The target is a GNAT family acetyltransferase from Aerococcus christensenii: MRINYSTDLTSSLYGDSLTIRQEVFVKEQGVPFSQEIESEEGCTYFVIYDRVFPCGTARTFPLTSSTLKLQRFAVLKAYRKQSVGQRLIKAILKSATKNGYQELVLDAQTHAIGFYKKFGFEVISEEFLDAGILHRRMRCVLSALPSTSND

The starting binder is a nanobody of 124 residues: QVQLQESGGGLVQTGGSLRLSCKASGRDFSKLLMAWSRQAPGKQREFVASIFLSGRYTYYSGSVKGRFTVSRDNAKETVYLQMNDLKPEDSAVYYCAAFILGAKRGSGKKSEYWGRGTQVTVSS

The site on the target includes a helical stretch from Ser12 to Lys27, helical Phe33 and Ser34, loop residues Leu9, Thr10 and Ile37 to Glu41, and strand residues Arg59 and Phe61. Numbering runs sequentially along each chain and follows no antibody scheme. Every structure and binding effect here comes from computation, not experiment.

## Position 53

What does tryptophan in place of the binder's Leu53, in CDR2, do? It is expected to reduce affinity sharply. Leucine packs against the target's Thr10, while the variant cannot be placed reliably on the target. That one lost contact does not explain so large an effect.

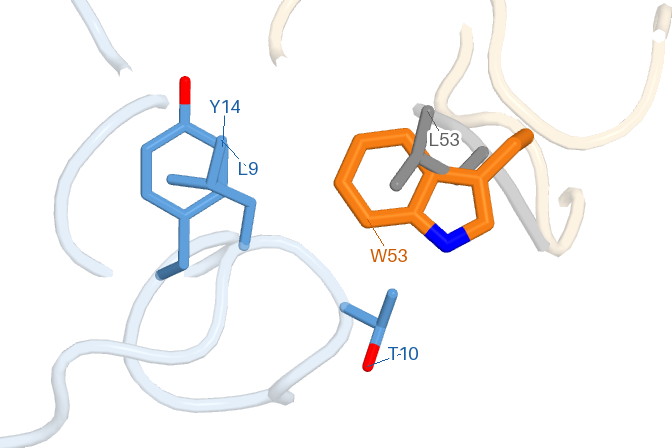
Tryptophan in place of Leu53 near Leu9, Thr10 and Tyr14, with the old side chain gray, the new one orange and target residues blue. Each close-up shows one of several predicted models, with close polar atoms joined by dashes; the discussion ignores those that don't recur across predictions.

## Positions 57, 101 and 102

Suppose leucine replaces Tyr57 in CDR2, while lysine replaces Leu101 and alanine replaces Gly102 in CDR3: what follows? A large predicted loss, with no dependable binding pose. Tyr57 lies against the target's Ser12, Gly15 and Asp16, hydrogen bonding to Asp16 and the Ser12 backbone, which leucine's side chain cannot do. Leu101 rests on the target's Tyr14 and Glu40, whereas Gly102 hardly reaches the surface. The three effects cannot be separated.

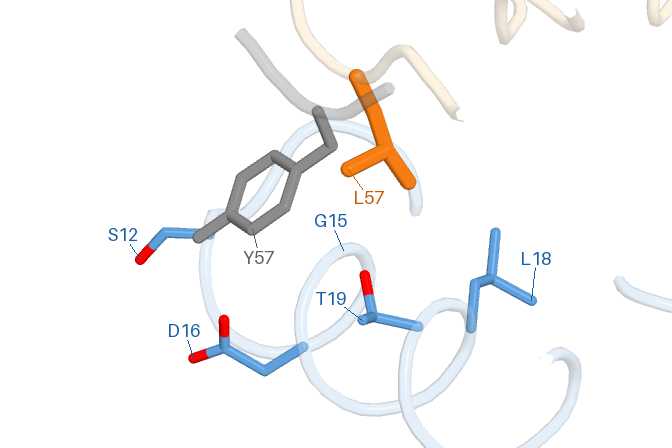
Leucine in place of Tyr57, with the target's Ser12, Gly15 and Asp16.

## Position 99

How does glutamine fare in place of Phe99, in CDR3? The predicted loss is large. Phenylalanine covers the target's Phe33, Ser34 and Ile37, and without it the pose is uncertain. A flexible amide is probably a poor substitute for a ring on this largely nonpolar patch.

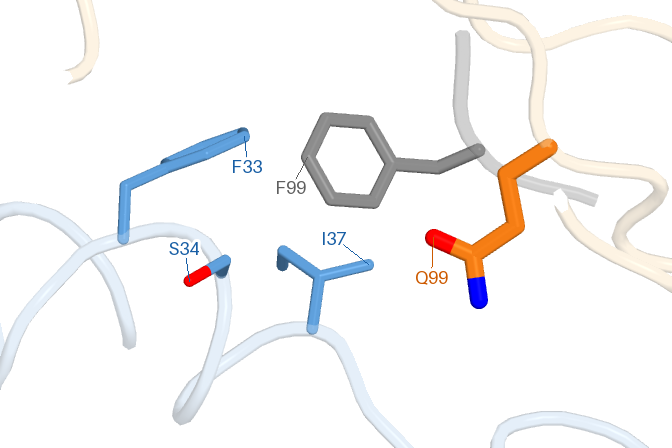
Glutamine in place of Phe99, with the target's Phe33, Ser34 and Ile37.

## Positions 52 and 105

What about glutamine in place of Phe52 in CDR2, with tyrosine in place of Arg105 in CDR3? The pair is expected to reduce affinity greatly, and no reliable pose emerges. Phe52 sits on the target's Tyr14, Gly15 and Leu18. Arg105 packs against its Ser39 and Phe61 and hydrogen bonds to the backbone of Ser39 and Glu41. Losing either the nonpolar packing or those bonds could be responsible.

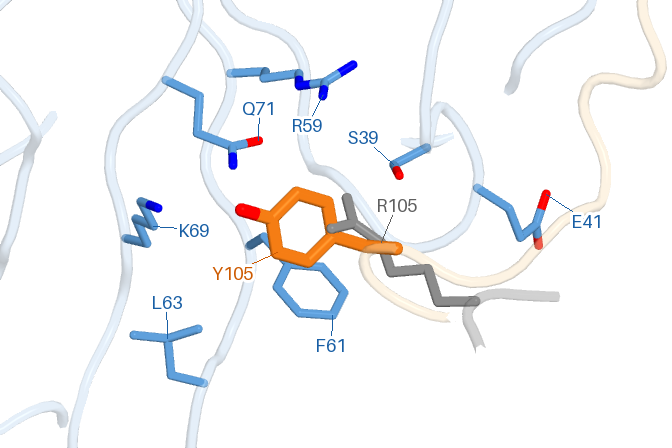
Tyrosine in place of Arg105, overlaid on the earlier pose near the target's Ser39, Glu41 and Phe61.

## Position 50

How does the binder respond to aspartate in place of Ser50, in CDR2? With a predicted loss and an uncertain pose. Serine hydrogen bonds to the target's Gln22 while touching its Phe33. Aspartate can accept hydrogen bonds, but burying its charge beside an aromatic ring is likely costly.

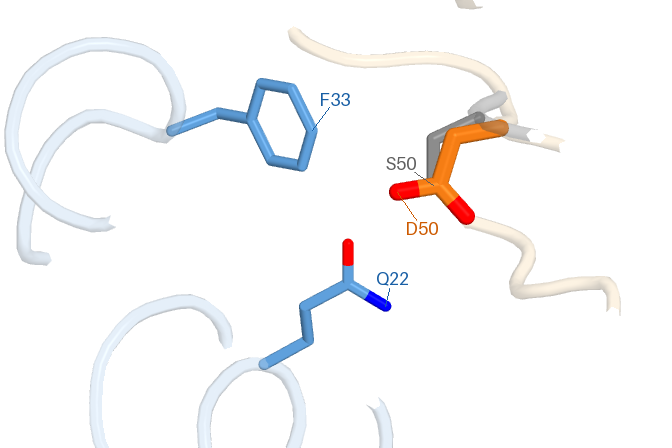
Aspartate in place of Ser50, with the target's Gln22 and Phe33.

## Positions 59, 105 and 112

What comes of leucine in place of Tyr59 in CDR2, plus asparagine for Arg105 and aspartate for Glu112 in CDR3? A large predicted loss, and no trustworthy pose. Tyr59 packs on the target's Gln22 and hydrogen bonds to Glu23, while Glu112 only grazes Ser34. Leucine lacks the hydroxyl and asparagine lacks arginine's reach, though no single mutation can be blamed.

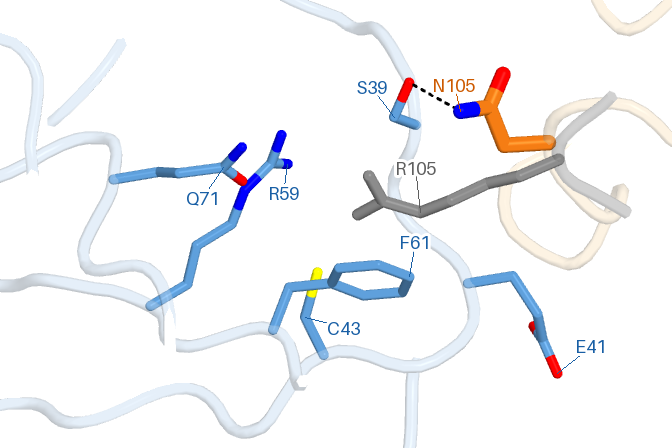
Asparagine in place of Arg105, with the target's Ser39, Glu41 and Phe61.

## Positions 53, 54 and 102

What if tryptophan replaces Leu53 together with aspartate for Ser54, also in CDR2, and phenylalanine for Gly102? The combination is expected to enhance affinity, and it becomes the best design so far. Trp53 spreads over the target's Leu9, Thr10 and Tyr14, and Phe102 packs on Leu9 and Thr10. Position 54 makes no lasting contact before or after. The binder's Arg56 and Arg105 gain hydrogen bonds to the target's Ser12 and Ser39, respectively.

Tryptophan alone gives a predicted loss, so its effect evidently depends on its companions, though which one matters is unresolved.

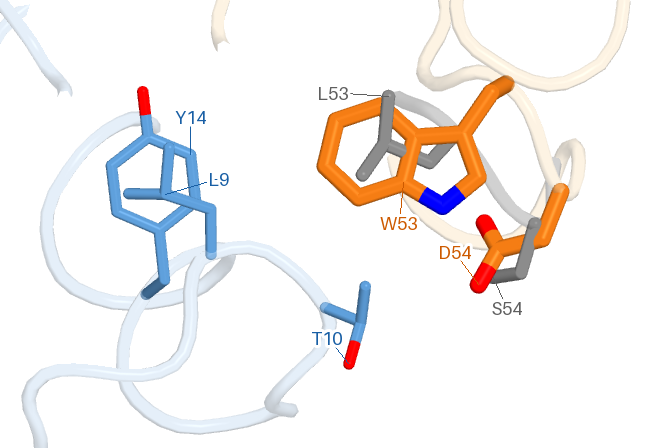
Tryptophan in place of Leu53 and aspartate in place of Ser54, with the target's Leu9, Thr10 and Tyr14.

## Positions 52 and 105 again

On this new background, how do isoleucine in place of Phe52 and tyrosine in place of Arg105 fare? The predicted loss is large, and the pose is in doubt. Isoleucine keeps position 52 nonpolar but branches near the backbone. Tyrosine removes a positive charge near the target's Arg59, yet also gives up arginine's bonds to Ser39 and Glu41. All three variants that replace Arg105 bring predicted losses, although none changes it alone.

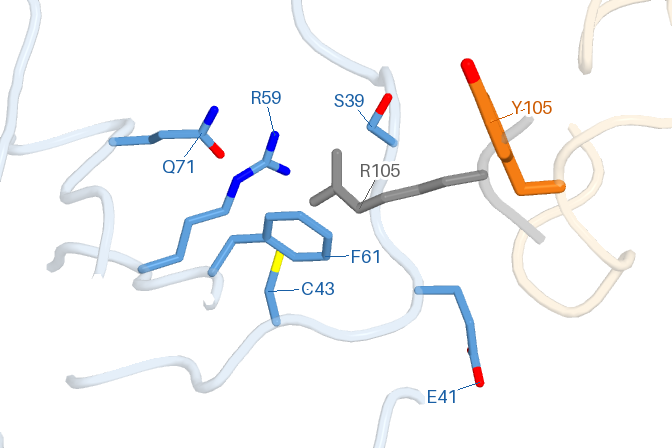
Tyrosine in place of Arg105, superimposed on the earlier pose near the target's Ser39, Glu41 and Arg59.

## Position 52

And leucine in place of Phe52, by itself? This brings a large predicted gain and is carried forward into the best design so far. Leucine keeps the packing on the target's Tyr14 and Leu18 but leaves Gly15. Trp53 also loses touch with the target's Tyr14, and Phe102 with its Thr10. Fewer contacts do not explain a gain, but perhaps the smaller nonpolar side chain sits more comfortably against the helix.

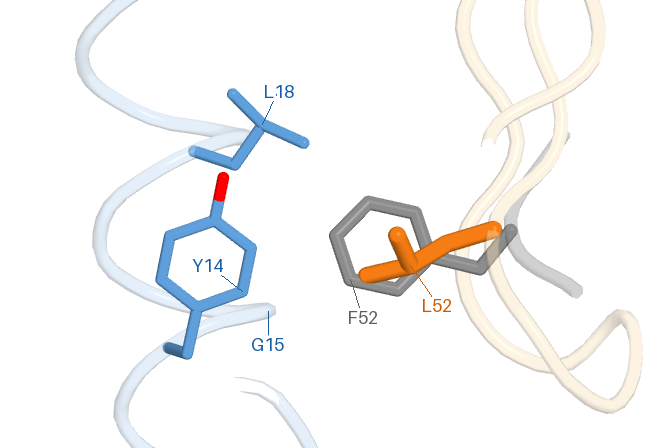
Leucine in place of Phe52, with the target's Tyr14, Gly15 and Leu18.

## Positions 33 and 35

What happens in CDR1 with glutamine in place of Leu33 and leucine in place of Ala35? The two are expected to reduce affinity steeply, leaving no convincing pose. The binder's Leu33 now rests on the target's Ile37, and Ala35 on the target's Phe33. Glutamine may be too polar for this patch, leucine too bulky, or both.

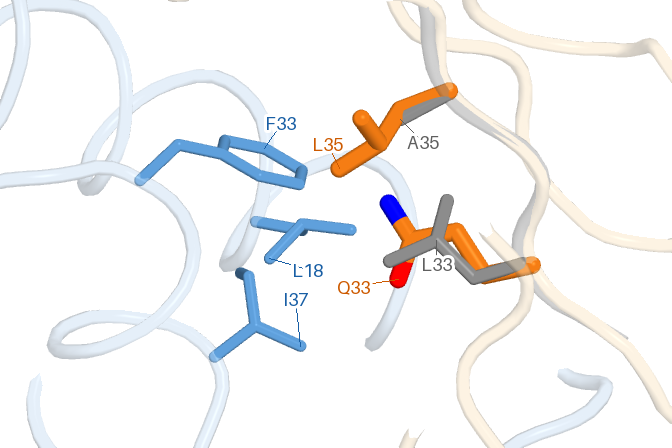
Glutamine in place of Leu33 and leucine in place of Ala35, laid over the earlier pose near the target's Phe33 and Ile37.

## Position 57

What is the effect of arginine in place of Tyr57? A large predicted loss. Arginine forms a salt bridge with the target's Asp16 and still touches Gly15, but the packing on Ser12 and Asp16 and the bond to the Ser12 backbone disappear. Trp53 and Tyr59 pick up contacts with the target's Tyr14 and Lys27, respectively. A charge pair apparently cannot replace a flat ring that both covers the helix and hydrogen bonds to it.

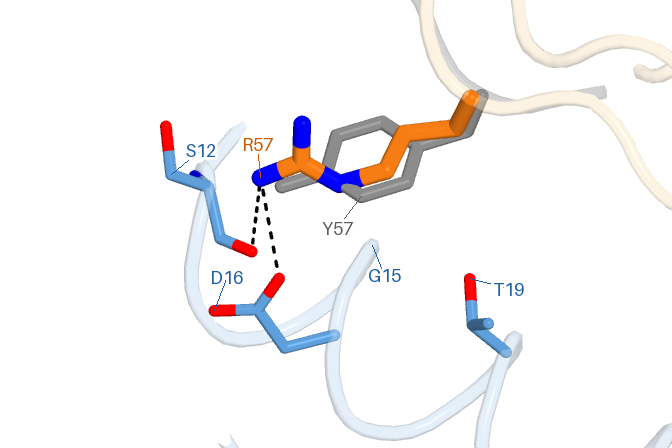
Arginine in place of Tyr57, with the target's Ser12, Gly15 and Asp16.

## Positions 53 and 59

Where do arginine in place of Trp53 and asparagine in place of Tyr59 lead? To a predicted loss. Arg53 touches the target's Thr10 but gives up tryptophan's packing and backbone hydrogen bond at Leu9. The shorter Asn59 keeps the target's Gln22 but no longer reaches Glu23. Either change could account for the result.

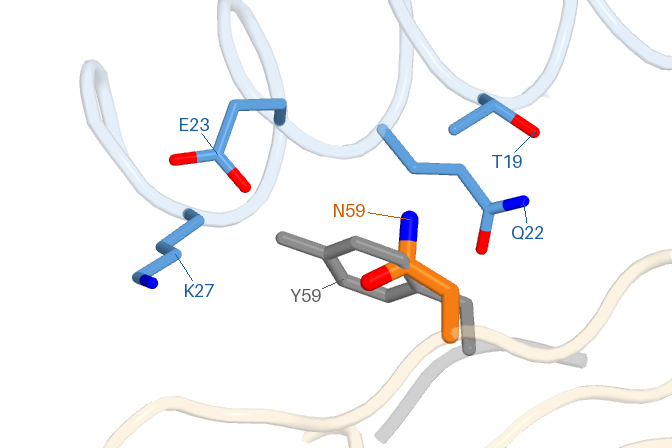
Asparagine in place of Tyr59, with the target's Gln22 and Glu23.

## Position 102

What does alanine in place of Phe102 change? Predicted affinity stays about level, and the best design so far keeps phenylalanine. The ring packs on the target's Leu9, while alanine merely brushes Leu9 and Glu41. That packing seems to contribute little in this design.

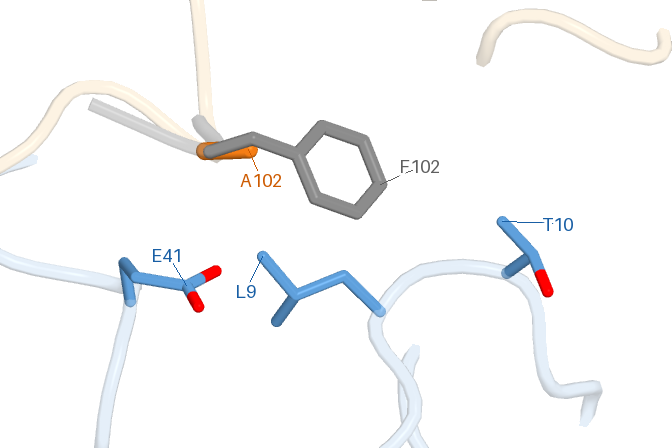
Alanine in place of Phe102, with the target's Leu9, Thr10 and Glu41.

## Position 59

How about tryptophan in place of Tyr59? It is expected to reduce affinity. The larger ring packs on the target's Leu18, Thr19 and Gln22 and hydrogen bonds to Thr19, but abandons Glu23. Meanwhile the binder's Leu52 loses the target's Leu18, and Leu33 loses Ile37. The new contacts appear to come at the neighbors' expense.

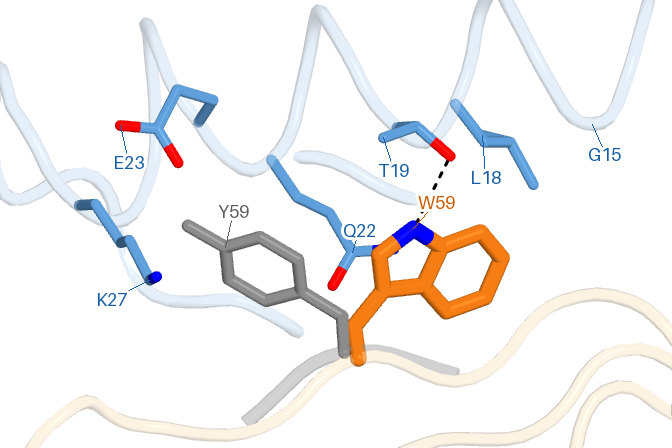
Tryptophan in place of Tyr59, with the target's Leu18, Thr19, Gln22 and Glu23.

## Position 33

What does asparagine do in place of the binder's Leu33? It gives a large predicted loss, and the pose cannot be pinned down. Leucine's packing on the target's Ile37 is the contact at stake. With Ala35 untouched this time, the result suggests that position 33 itself needs a nonpolar side chain.

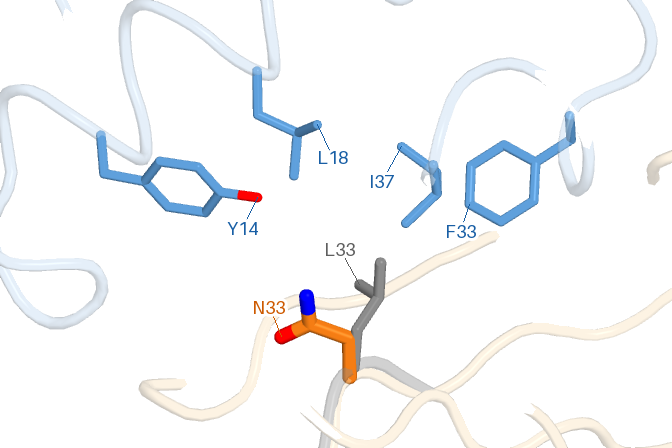
Asparagine in place of Leu33, set on the earlier pose near the target's Phe33 and Ile37.

## Position 52 again

How does asparagine compare when it replaces Leu52? It is expected to reduce affinity markedly. Leucine packs on the target's Tyr14 and Leu18, while asparagine holds no stable contact, although Trp53 regains Tyr14. The two side chains are similar in shape, so polarity is the likely cause.

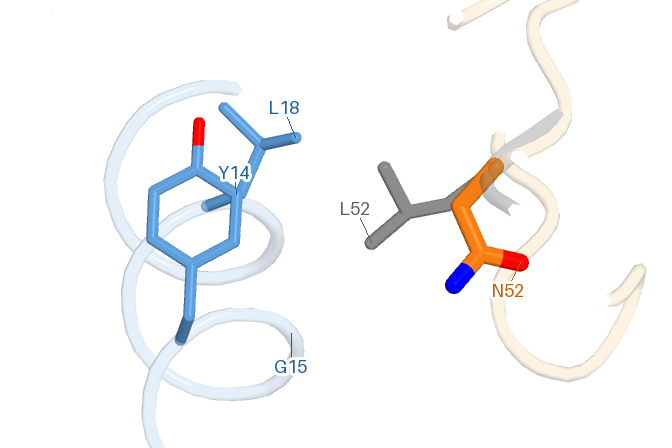
Asparagine in place of Leu52, with the target's Tyr14, Gly15 and Leu18.

## Positions 99 and 100

What follows from tyrosine in place of Phe99 and asparagine in place of Ile100, both in CDR3? A predicted gain, and both join the best design so far. Tyrosine keeps the packing on the target's Phe33, Ser34 and Ile37 and adds a hydrogen bond to Ser34, as does the binder's Glu112. Leu33 and Ala35 lose their contacts with the target's Ile37 and Phe33, respectively. The added hydroxyl is a plausible cause, but position 100, though never in steady contact, could contribute by shaping the loop.

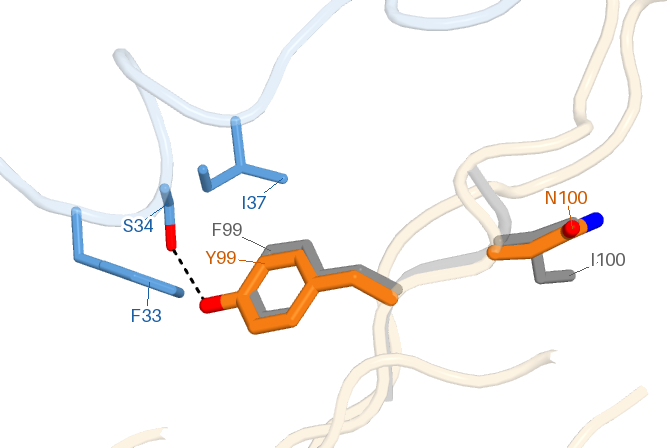
Tyrosine in place of Phe99 and asparagine in place of Ile100, with the target's Phe33, Ser34 and Ile37.

## Positions 53 and 102

What about tyrosine in place of Trp53, with lysine in place of Phe102? Predicted affinity is essentially unchanged, and neither mutation is kept. Tyr53 preserves the packing and backbone hydrogen bond at the target's Leu9 and adds Thr10, while Lys102 only skims Leu9 and Glu41. The binder's Leu33 and Ala35 recover their lost contacts. Either ring seems able to serve at position 53.

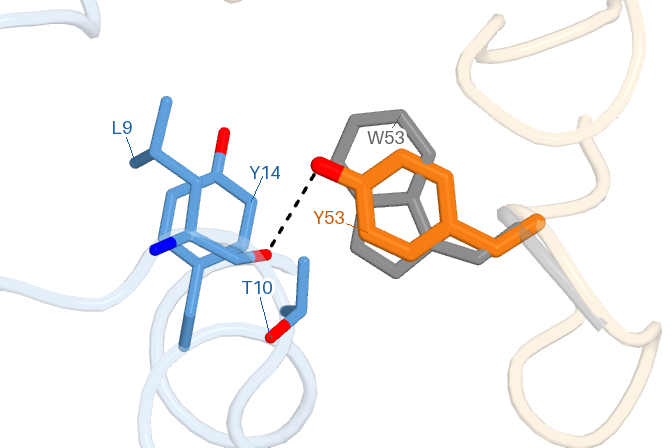
Tyrosine in place of Trp53, with the target's Leu9, Thr10 and Tyr14.

## What this target wants

The best design overall carries Leu52, Trp53, Asp54, Tyr99, Asn100 and Phe102, and shows a large predicted gain over the start, with a confidently modelled interface: QVQLQESGGGLVQTGGSLRLSCKASGRDFSKLLMAWSRQAPGKQREFVASILWDGRYTYYSGSVKGRFTVSRDNAKETVYLQMNDLKPEDSAVYYCAAYNLFAKRGSGKKSEYWGRGTQVTVSS

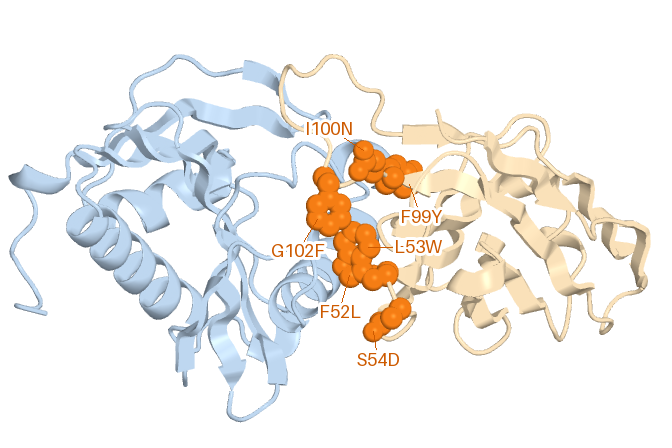
The final complex, with the target pale blue, the binder pale orange and side chains that differ from the start as orange spheres.

The predictions favor nonpolar cover on two patches. On the target's Tyr14 and Leu18, binder position 52 does best with leucine. Around the target's Phe33 and Ile37, they favor Leu33, a small uncharged Ser50 and an aromatic residue at 99, with tyrosine also bonding to Ser34.

Along the helix, they favor Tyr57 and Tyr59, whose rings pack while their hydroxyls can reach the target's Asp16 and Glu23. Position 53 suits an aromatic side chain that bonds to the target's Leu9 backbone, given suitable companions. Leu101 and Arg105 seem worth keeping, though neither is tested alone, while position 102 is tolerant.

They argue against amides at 33, 52 and 99, aspartate at 50, arginine at 57 and tryptophan at 59. A new salt bridge or extra contact is no guarantee of a predicted gain when existing packing is given up for it.